Side-chain swaps in an antibody against a HemN C-terminal domain

The starting design is an antibody Fv modelled against a HemN C-terminal domain-containing protein from Chloroflexota. Nothing here was measured: structures and binding effects alike are computational predictions. Numbering runs sequentially along each chain, not by an antibody scheme.

Target: MNEKIGPELQLSETVILGLRLSEGIEAVEIQRRFGIDLLRQYRQQVAEAVSLGLLECAGSRIRLTRKGRLLGNEVFWRFLPE

Starting design: VH: QVQLQQSGAELVKPGASVKLSCKASGYTFTSLFGYWVKQRPGQGLEWIGEIMIYFEYTNFNEKFKSKATLTVDKSSSTAYMQLSSLTSEDSAVYYCTRYGRRVYWGQGTLVTVSA VL: DIQMTQSPASLSVSVGETVTITCRASENIDNSVAWYQQKQGKSPQLLVYAADNLEDGVPSRFSGSGSGTQYSLKINSLQSEDFGSYYCQHQSVDTVTFGGGTKLEIK

The two are predicted to dock like this:
Amino acid sequence: MNEKIGPELQLSETVILGLRLSEGIEAVEIQRRFGIDLLRQYRQQVAEAVSLGLLECAGSRIRLTRKGRLLGNEVFWRFLPE
Amino acid sequence: QVQLQQSGAELVKPGASVKLSCKASGYTFTSLFGYWVKQRPGQGLEWIGEIMIYFEYTNFNEKFKSKATLTVDKSSSTAYMQLSSLTSEDSAVYYCTRYGRRVYWGQGTLVTVSA
Amino acid sequence: DIQMTQSPASLSVSVGETVTITCRASENIDNSVAWYQQKQGKSPQLLVYAADNLEDGVPSRFSGSGSGTQYSLKINSLQSEDFGSYYCQHQSVDTVTFGGGTKLEIK
């Protein structure tokens, strides 16, 4: 077995933990912590989740909608490493 | 393909503790959550709690907060659940899962608590 | 916490019949329902996710439906390998809840 645990999983878990909070996650904070532009790296995933009504964006902050909190895994799997 | 291999059956005495393991092989550490499920003989499924793999952040069904402890050994891709202060009510099959793009289930571990 | 009330608890039917199993949530859960099949001695296997999406590899005789608080799993033209137990499941960001289960037995 050759499974790796590393920066990709750490980033994924940080995003998902942040989305569990009602204030969501701030892309500027992710840039500060990881050196990663969250909204660029996950552009497609965020756009899809927003179009499905699961996420909302206000500037660089992303949060779960009420529907997103009920369908949490439909949001969370989008941020897992490939 | 992804496989979750659980530790073998346990026969234990009341009051003891037991530590169950769930080793992932293949492609499993891209899954964020490992959660555990209890099933007593002839009964339904109960969610015990979950653990996020990297940060070891846990979230429990209130019913099991004082009964179960969840940990992970990232280097061996193994999740653990310890059950404490065992009683006959803890006799059950325990399943581990990994949850992400897909849900993977282990084969289950039978725990029998016998006086 | 959201409760899932599943019915019937057991059902005795013949091969070839059509079966419907229902699950009621204590509040609107916006299709956040999965259905699992568990054959005796085996771990549960996912059949349907997000109320009406069939998991890859699951036969088309299985279907899910529903909205709001009422959800159903339907099995058309039941096969001998379909006997076992069925569970609905709701999963939110911080809880996982199973229905009480339905045991599907040969008549």

The site is mostly helical. Heavy-chain CDR-H1 and CDR-H2 cover the target helix bearing L9, E13, I16 and L17, heavy-chain E50 forms a salt bridge with target R20, and CDR-H3 reaches target N73 and W77. The light chain meets target R66 to L71. Each candidate is made from, and compared with, the best design so far.

What does light-chain V93I, in CDR-L3, do?

Result: Predicted affinity is about the same, so valine stays. Isoleucine keeps the backbone hydrogen bonds to target R20 and R69 and also reaches L64. The extra carbon seems to fit without adding much.

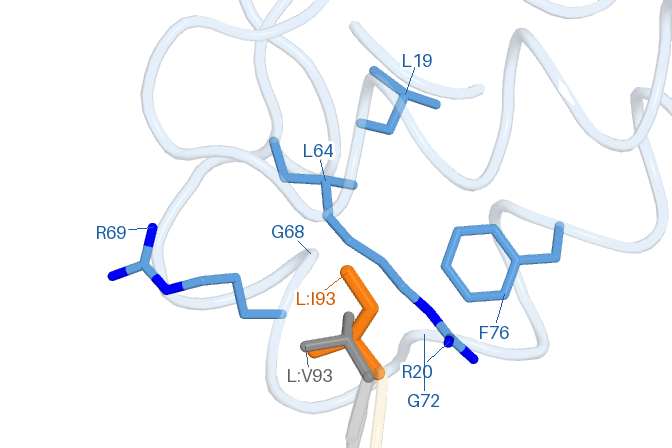
Light-chain V93I near target R20, L64, R69 and F76, with the old side chain gray, the new one orange and target residues blue. Only one of the repeated predictions is pictured each time, with dashes for its possible hydrogen bonds; only those that persist from model to model count as bonds in the text.

How does light-chain S32Y, in CDR-L1, fare?

Result: It is expected to reduce affinity and is dropped. Serine hydrogen-bonds to the backbone of target L70 and touches L71. The tyrosine variant cannot be placed reliably, leaving the cause unclear.

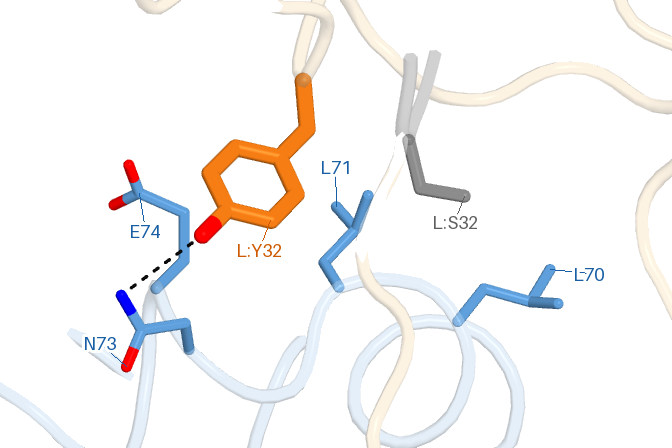
Light-chain S32Y near target L70, L71, N73 and E74.

What about heavy-chain T30R, Y54N and Y99L with light-chain S32I?

Result: This set is also expected to reduce affinity. It replaces heavy-chain Y54 and Y99, which hydrogen-bond to target Q10 and N73 respectively, but its binding geometry is uncertain and no single swap can be blamed.

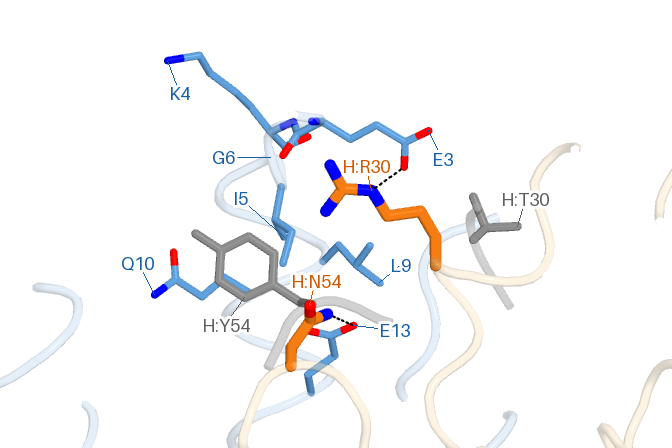
Heavy-chain Y54N and T30R near target E3, I5, L9, Q10 and E13.

What follows from heavy-chain G100N, in CDR-H3?

Result: The swap is expected to enhance affinity, making this the best design so far. Both residues hydrogen-bond through their backbone to target N73, and the small shifts elsewhere do not explain the gain. Asparagine, being less flexible than glycine, may steady the loop.

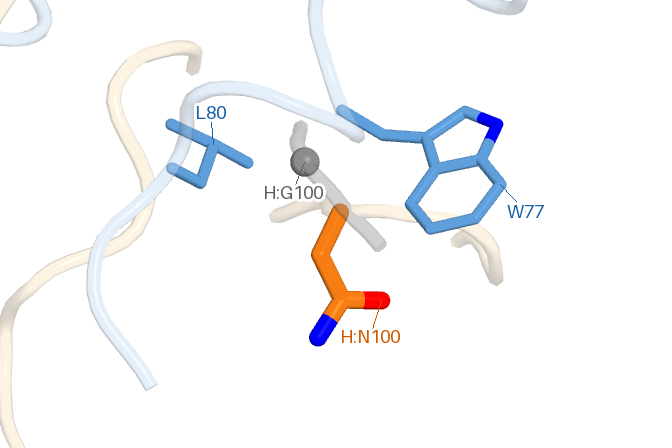
Heavy-chain G100N near target W77 and L80.

How do heavy-chain F29Y, Y54R and Y57D combine with light-chain D94E?

Result: Together they are expected to reduce affinity sharply. Heavy-chain Y57 rested against target L17, a greasy neighbor that aspartate would probably suit poorly. With four swaps and no dependable model of the complex, that remains a guess.

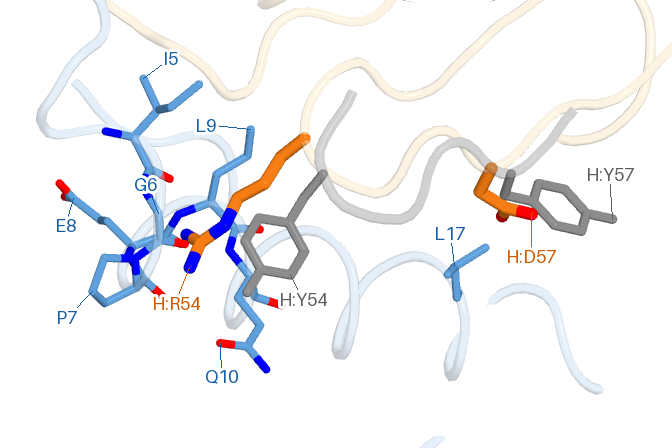
Heavy-chain Y54R and Y57D, laid onto the earlier design's pose, near target I5, L9, Q10 and L17.

What happens with light-chain D30Y, in CDR-L1?

Result: Tyrosine is expected to enhance affinity and is carried forward. The aspartate, paired with target R66 at the start, by now only leans on K67. The ring keeps that contact and also covers target L70 and L71, probably burying exposed hydrophobic surface.

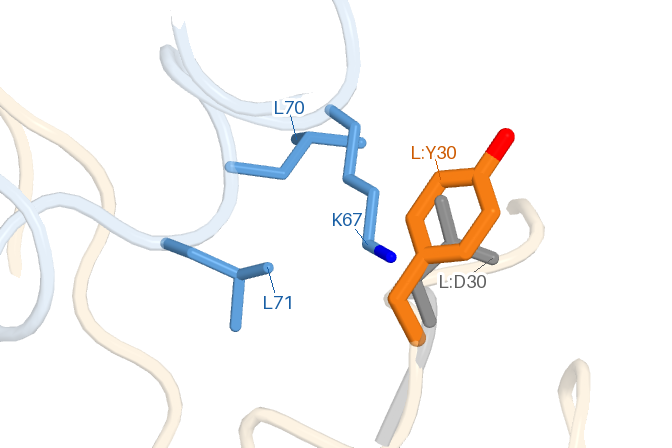
Light-chain D30Y near target K67, L70 and L71.

What comes of heavy-chain F29H, F55K and R101W with light-chain S32L?

Result: The set is expected to reduce affinity greatly. The original residues met the target's N-terminus, E13, W77 and L71 respectively. The variant finds no trustworthy placement, so which contact matters is unknown.

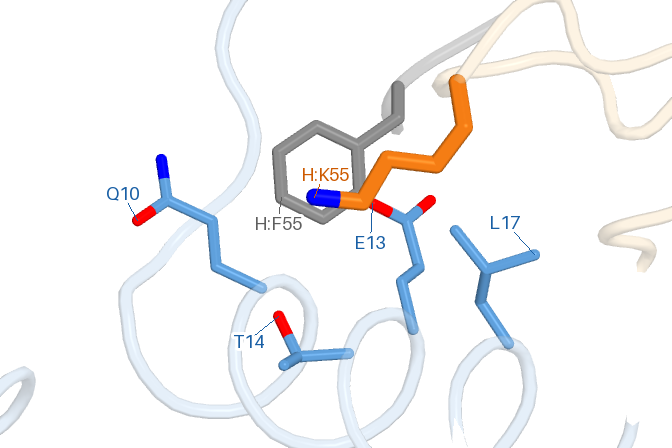
Heavy-chain F55K near target Q10, E13, T14 and L17.

And heavy-chain F29R, Y54R and F55M with light-chain S32N?

Result: These are expected to enhance affinity, and all four join the best design so far. Heavy-chain R54 trades tyrosine's hydrogen bond to target Q10 for salt bridges with E3 and E13. Heavy-chain M55 lies against target E13 and L17, while R29 leaves the N-terminus for L9. Light-chain N32 hydrogen-bonds to the target's L70 backbone. Charge pairing plausibly helps, but no swap is isolated, and Y54R also appeared in a much poorer combination.

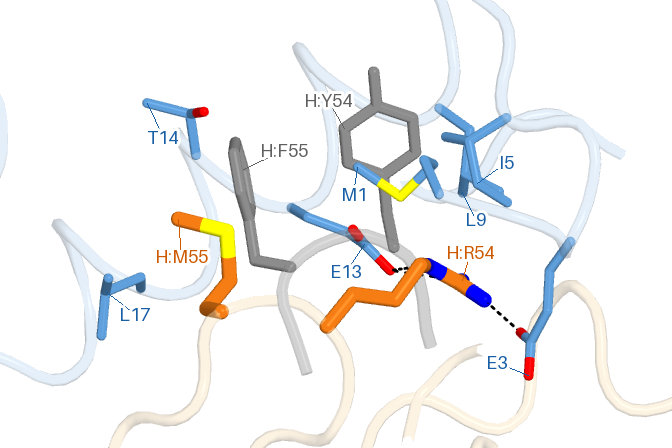
Heavy-chain Y54R and F55M near target E3, I5, E13 and L17.

What does heavy-chain Y99L, in CDR-H3, do alone?

Result: It is expected to leave affinity essentially unchanged and is not kept. Tyrosine by now only grazes target R20 and N73. Leucine reaches W77, but gains and losses in CDR-H1 accompany it and may cancel any benefit.

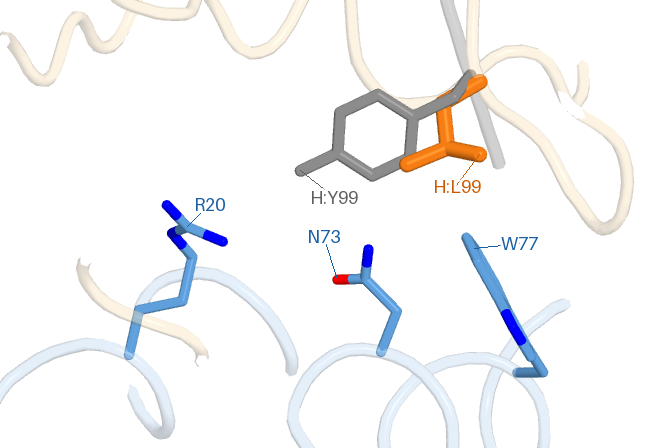
Heavy-chain Y99L near target R20, N73 and W77.

How does light-chain S92L, in CDR-L3, compare?

Result: Leucine is expected to reduce affinity, so serine stays. Both touch target L70, but heavy-chain F33 loses target F76. The added bulk may nudge the antibody out of position.

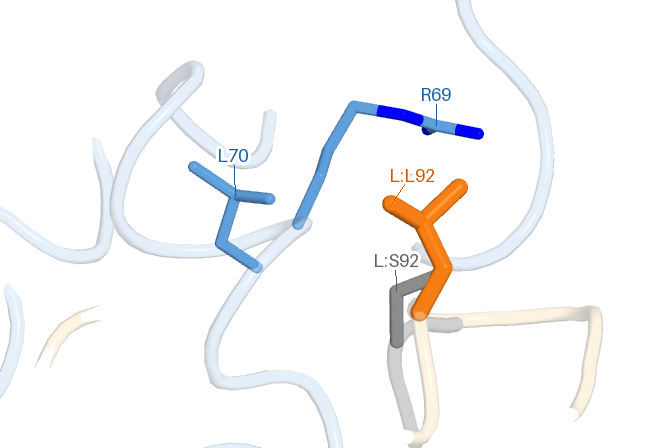
Light-chain S92L near target R69 and L70.

What about heavy-chain L32S, R54A, Y57S and R101Y?

Result: This candidate is expected to reduce affinity substantially. Alanine cannot keep the salt bridges to target E3 and E13, and the serines give up target L80 and L21. Light-chain D94 also loses its bridge to target R69. A new hydrogen bond from heavy-chain S32 to target E13 apparently cannot compensate.

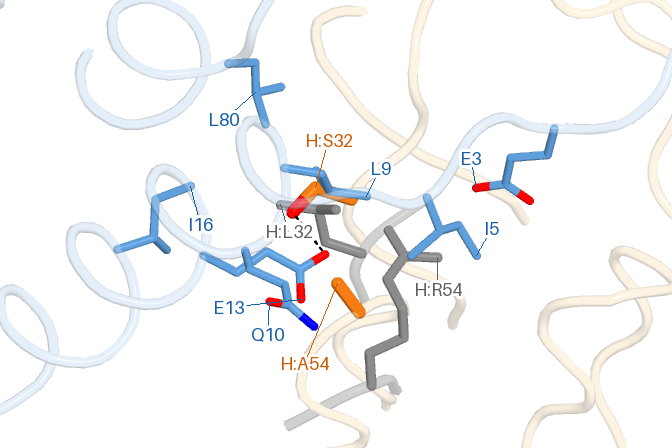
Heavy-chain R54A and L32S near target E3, E13, I16 and L80.

What is the effect of heavy-chain F33L, in CDR-H1?

Result: Little change in affinity is predicted, and phenylalanine stays. The ring contacts target I16, R20 and F76, whereas leucine merely brushes R20. Heavy-chain L32 picks up target I16, perhaps offsetting the loss.

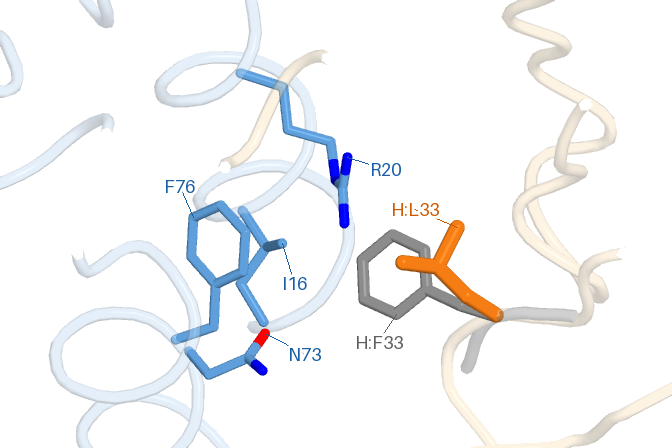
Heavy-chain F33L near target I16, R20 and F76.

How do heavy-chain R29H, Y57L and R101N fare with light-chain D94N?

Result: They are expected to reduce affinity by a wide margin. Neutral light-chain N94 forfeits the salt bridge to target R69. Heavy-chain H29 loses target L9, L57 loses L21, and the unchanged R54 parts from E3. The losses may add up.

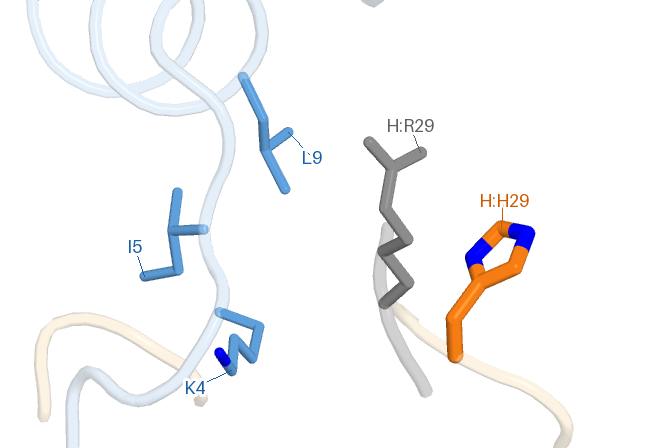
Heavy-chain R29H near target K4, I5 and L9.

What about heavy-chain Y27L and Y57H with light-chain Y30R and N32S?

Result: The combination is expected to reduce affinity. Light-chain R30 loses target L70 and brings positive charge beside K67, which probably repels it. Light-chain S32 lacks asparagine's hydrogen bond, and heavy-chain H57 no longer reaches target L21.

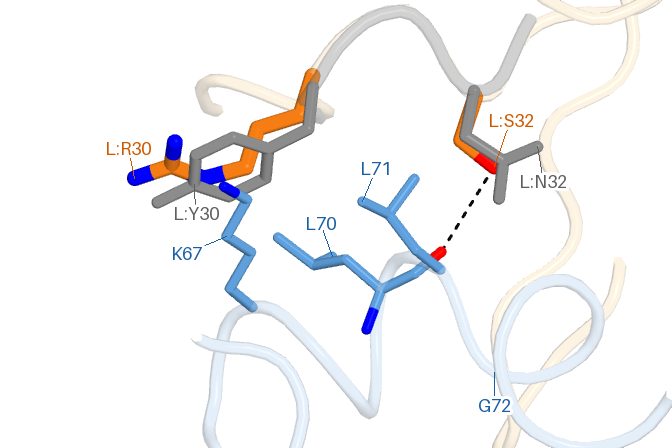
Light-chain Y30R and N32S near target K67, L70 and L71.

What follows from heavy-chain R54F, M55R and Y99T with light-chain D94Q?

Result: These too are expected to reduce affinity. Heavy-chain R55 takes over a salt bridge to target E13 but gives up L17, and the bridges to target E3 and R69 vanish. Moving the arginine one place along does not make up the difference in this set.

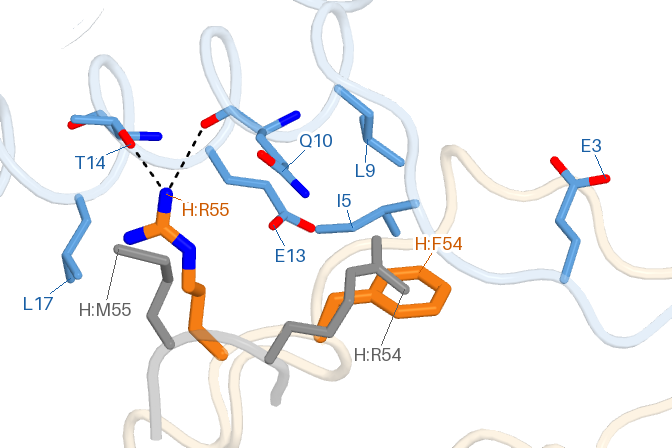
Heavy-chain R54F and M55R near target E3, E13, T14 and L17.

What do heavy-chain Y27S and E50Q do with light-chain E27D and S92I?

Result: The four are expected to reduce affinity steeply. Uncharged heavy-chain Q50 loses the salt bridge to target R20, although light-chain D27 keeps the one to R66. Light-chain I92 still touches target L70 while neighboring contacts slip. Lost charge and added bulk could both contribute.

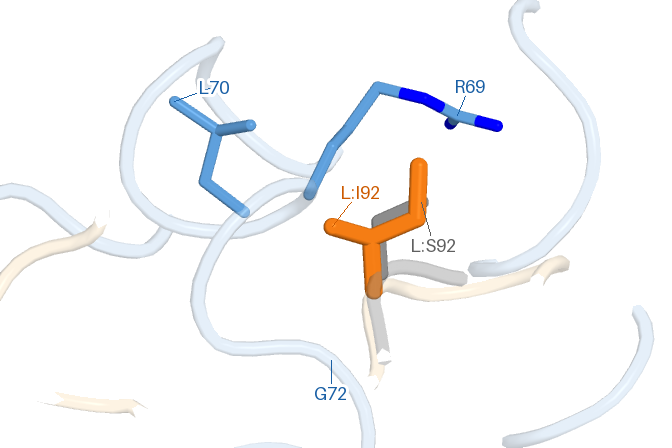
Light-chain S92I near target R69, L70 and G72.

How does heavy-chain L32I, in CDR-H1, fare?

Result: Affinity is expected to hold roughly steady, so leucine remains. Isoleucine keeps target E13 and L80 and adds I16, suggesting either hydrophobic shape fits.

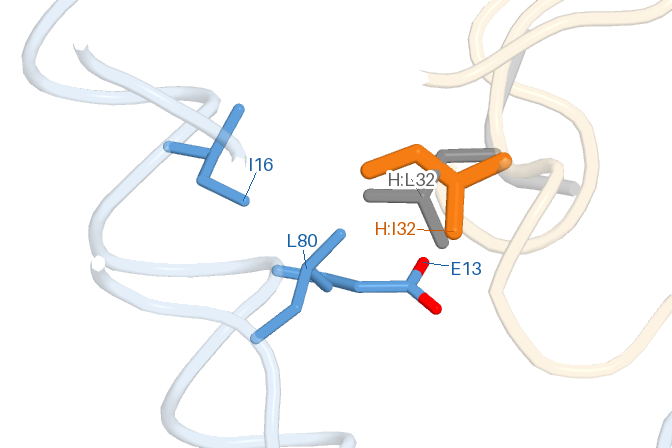
Heavy-chain L32I near target E13, I16 and L80.

What does light-chain N32Y, in CDR-L1, do?

Result: No appreciable change in affinity is expected, and asparagine stays. Tyrosine loses the hydrogen bond to the target's L70 backbone but keeps L71 and reaches E74. Since tyrosine here set back the starting design, its effect seems to depend on the surrounding residues.

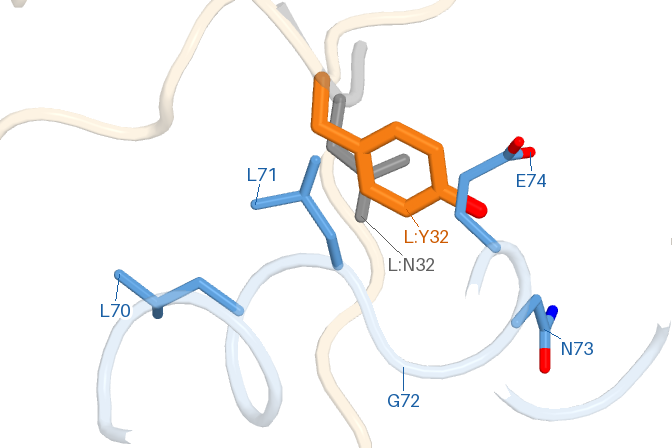
Light-chain N32Y near target L70, L71 and E74.

The best design overall carries heavy-chain F29R, Y54R, F55M and G100N with light-chain D30Y and S32N. Its interface is modelled with confidence, and it is expected to bind far more tightly than the starting design.

Final design: VH: QVQLQQSGAELVKPGASVKLSCKASGYTRTSLFGYWVKQRPGQGLEWIGEIMIRMEYTNFNEKFKSKATLTVDKSSSTAYMQLSSLTSEDSAVYYCTRYNRRVYWGQGTLVTVSA VL: DIQMTQSPASLSVSVGETVTITCRASENIYNNVAWYQQKQGKSPQLLVYAADNLEDGVPSRFSGSGSGTQYSLKINSLQSEDFGSYYCQHQSVDTVTFGGGTKLEIK

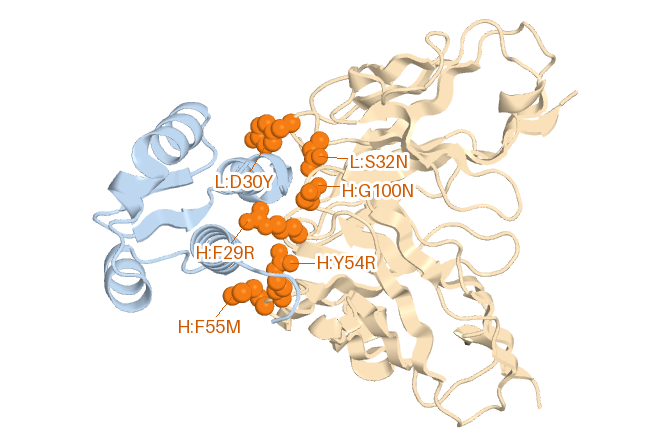
The whole final complex, with the target pale blue, the binder pale orange and side chains that differ from the start as orange spheres.

What does this target want from a binder? The predictions favor hydrophobic cover bordered by complementary charges. The best-supported choices, each isolated by a single swap, are tyrosine at light-chain 30 over target K67, L70 and L71, asparagine over glycine at heavy-chain 100, and small serine over leucine at light-chain 92.

They also favor arginine at heavy-chain 54 facing target E3 and E13, and acids at heavy-chain 50 and light-chain 94 facing target R20 and R69, though that evidence comes from grouped swaps. Heavy-chain M52, M55 and Y57 supply hydrophobic cover for target I16, L17 and L21, while light-chain V93 holds target R20 and R69 through its backbone. Heavy-chain 32, 33 and 99 and light-chain 93 each tolerate another hydrophobic residue without predicted gain. The predictions argue against removing those charge pairs, shrinking heavy-chain Y57, adding bulk at light-chain 92 or placing positive charge beside target K67.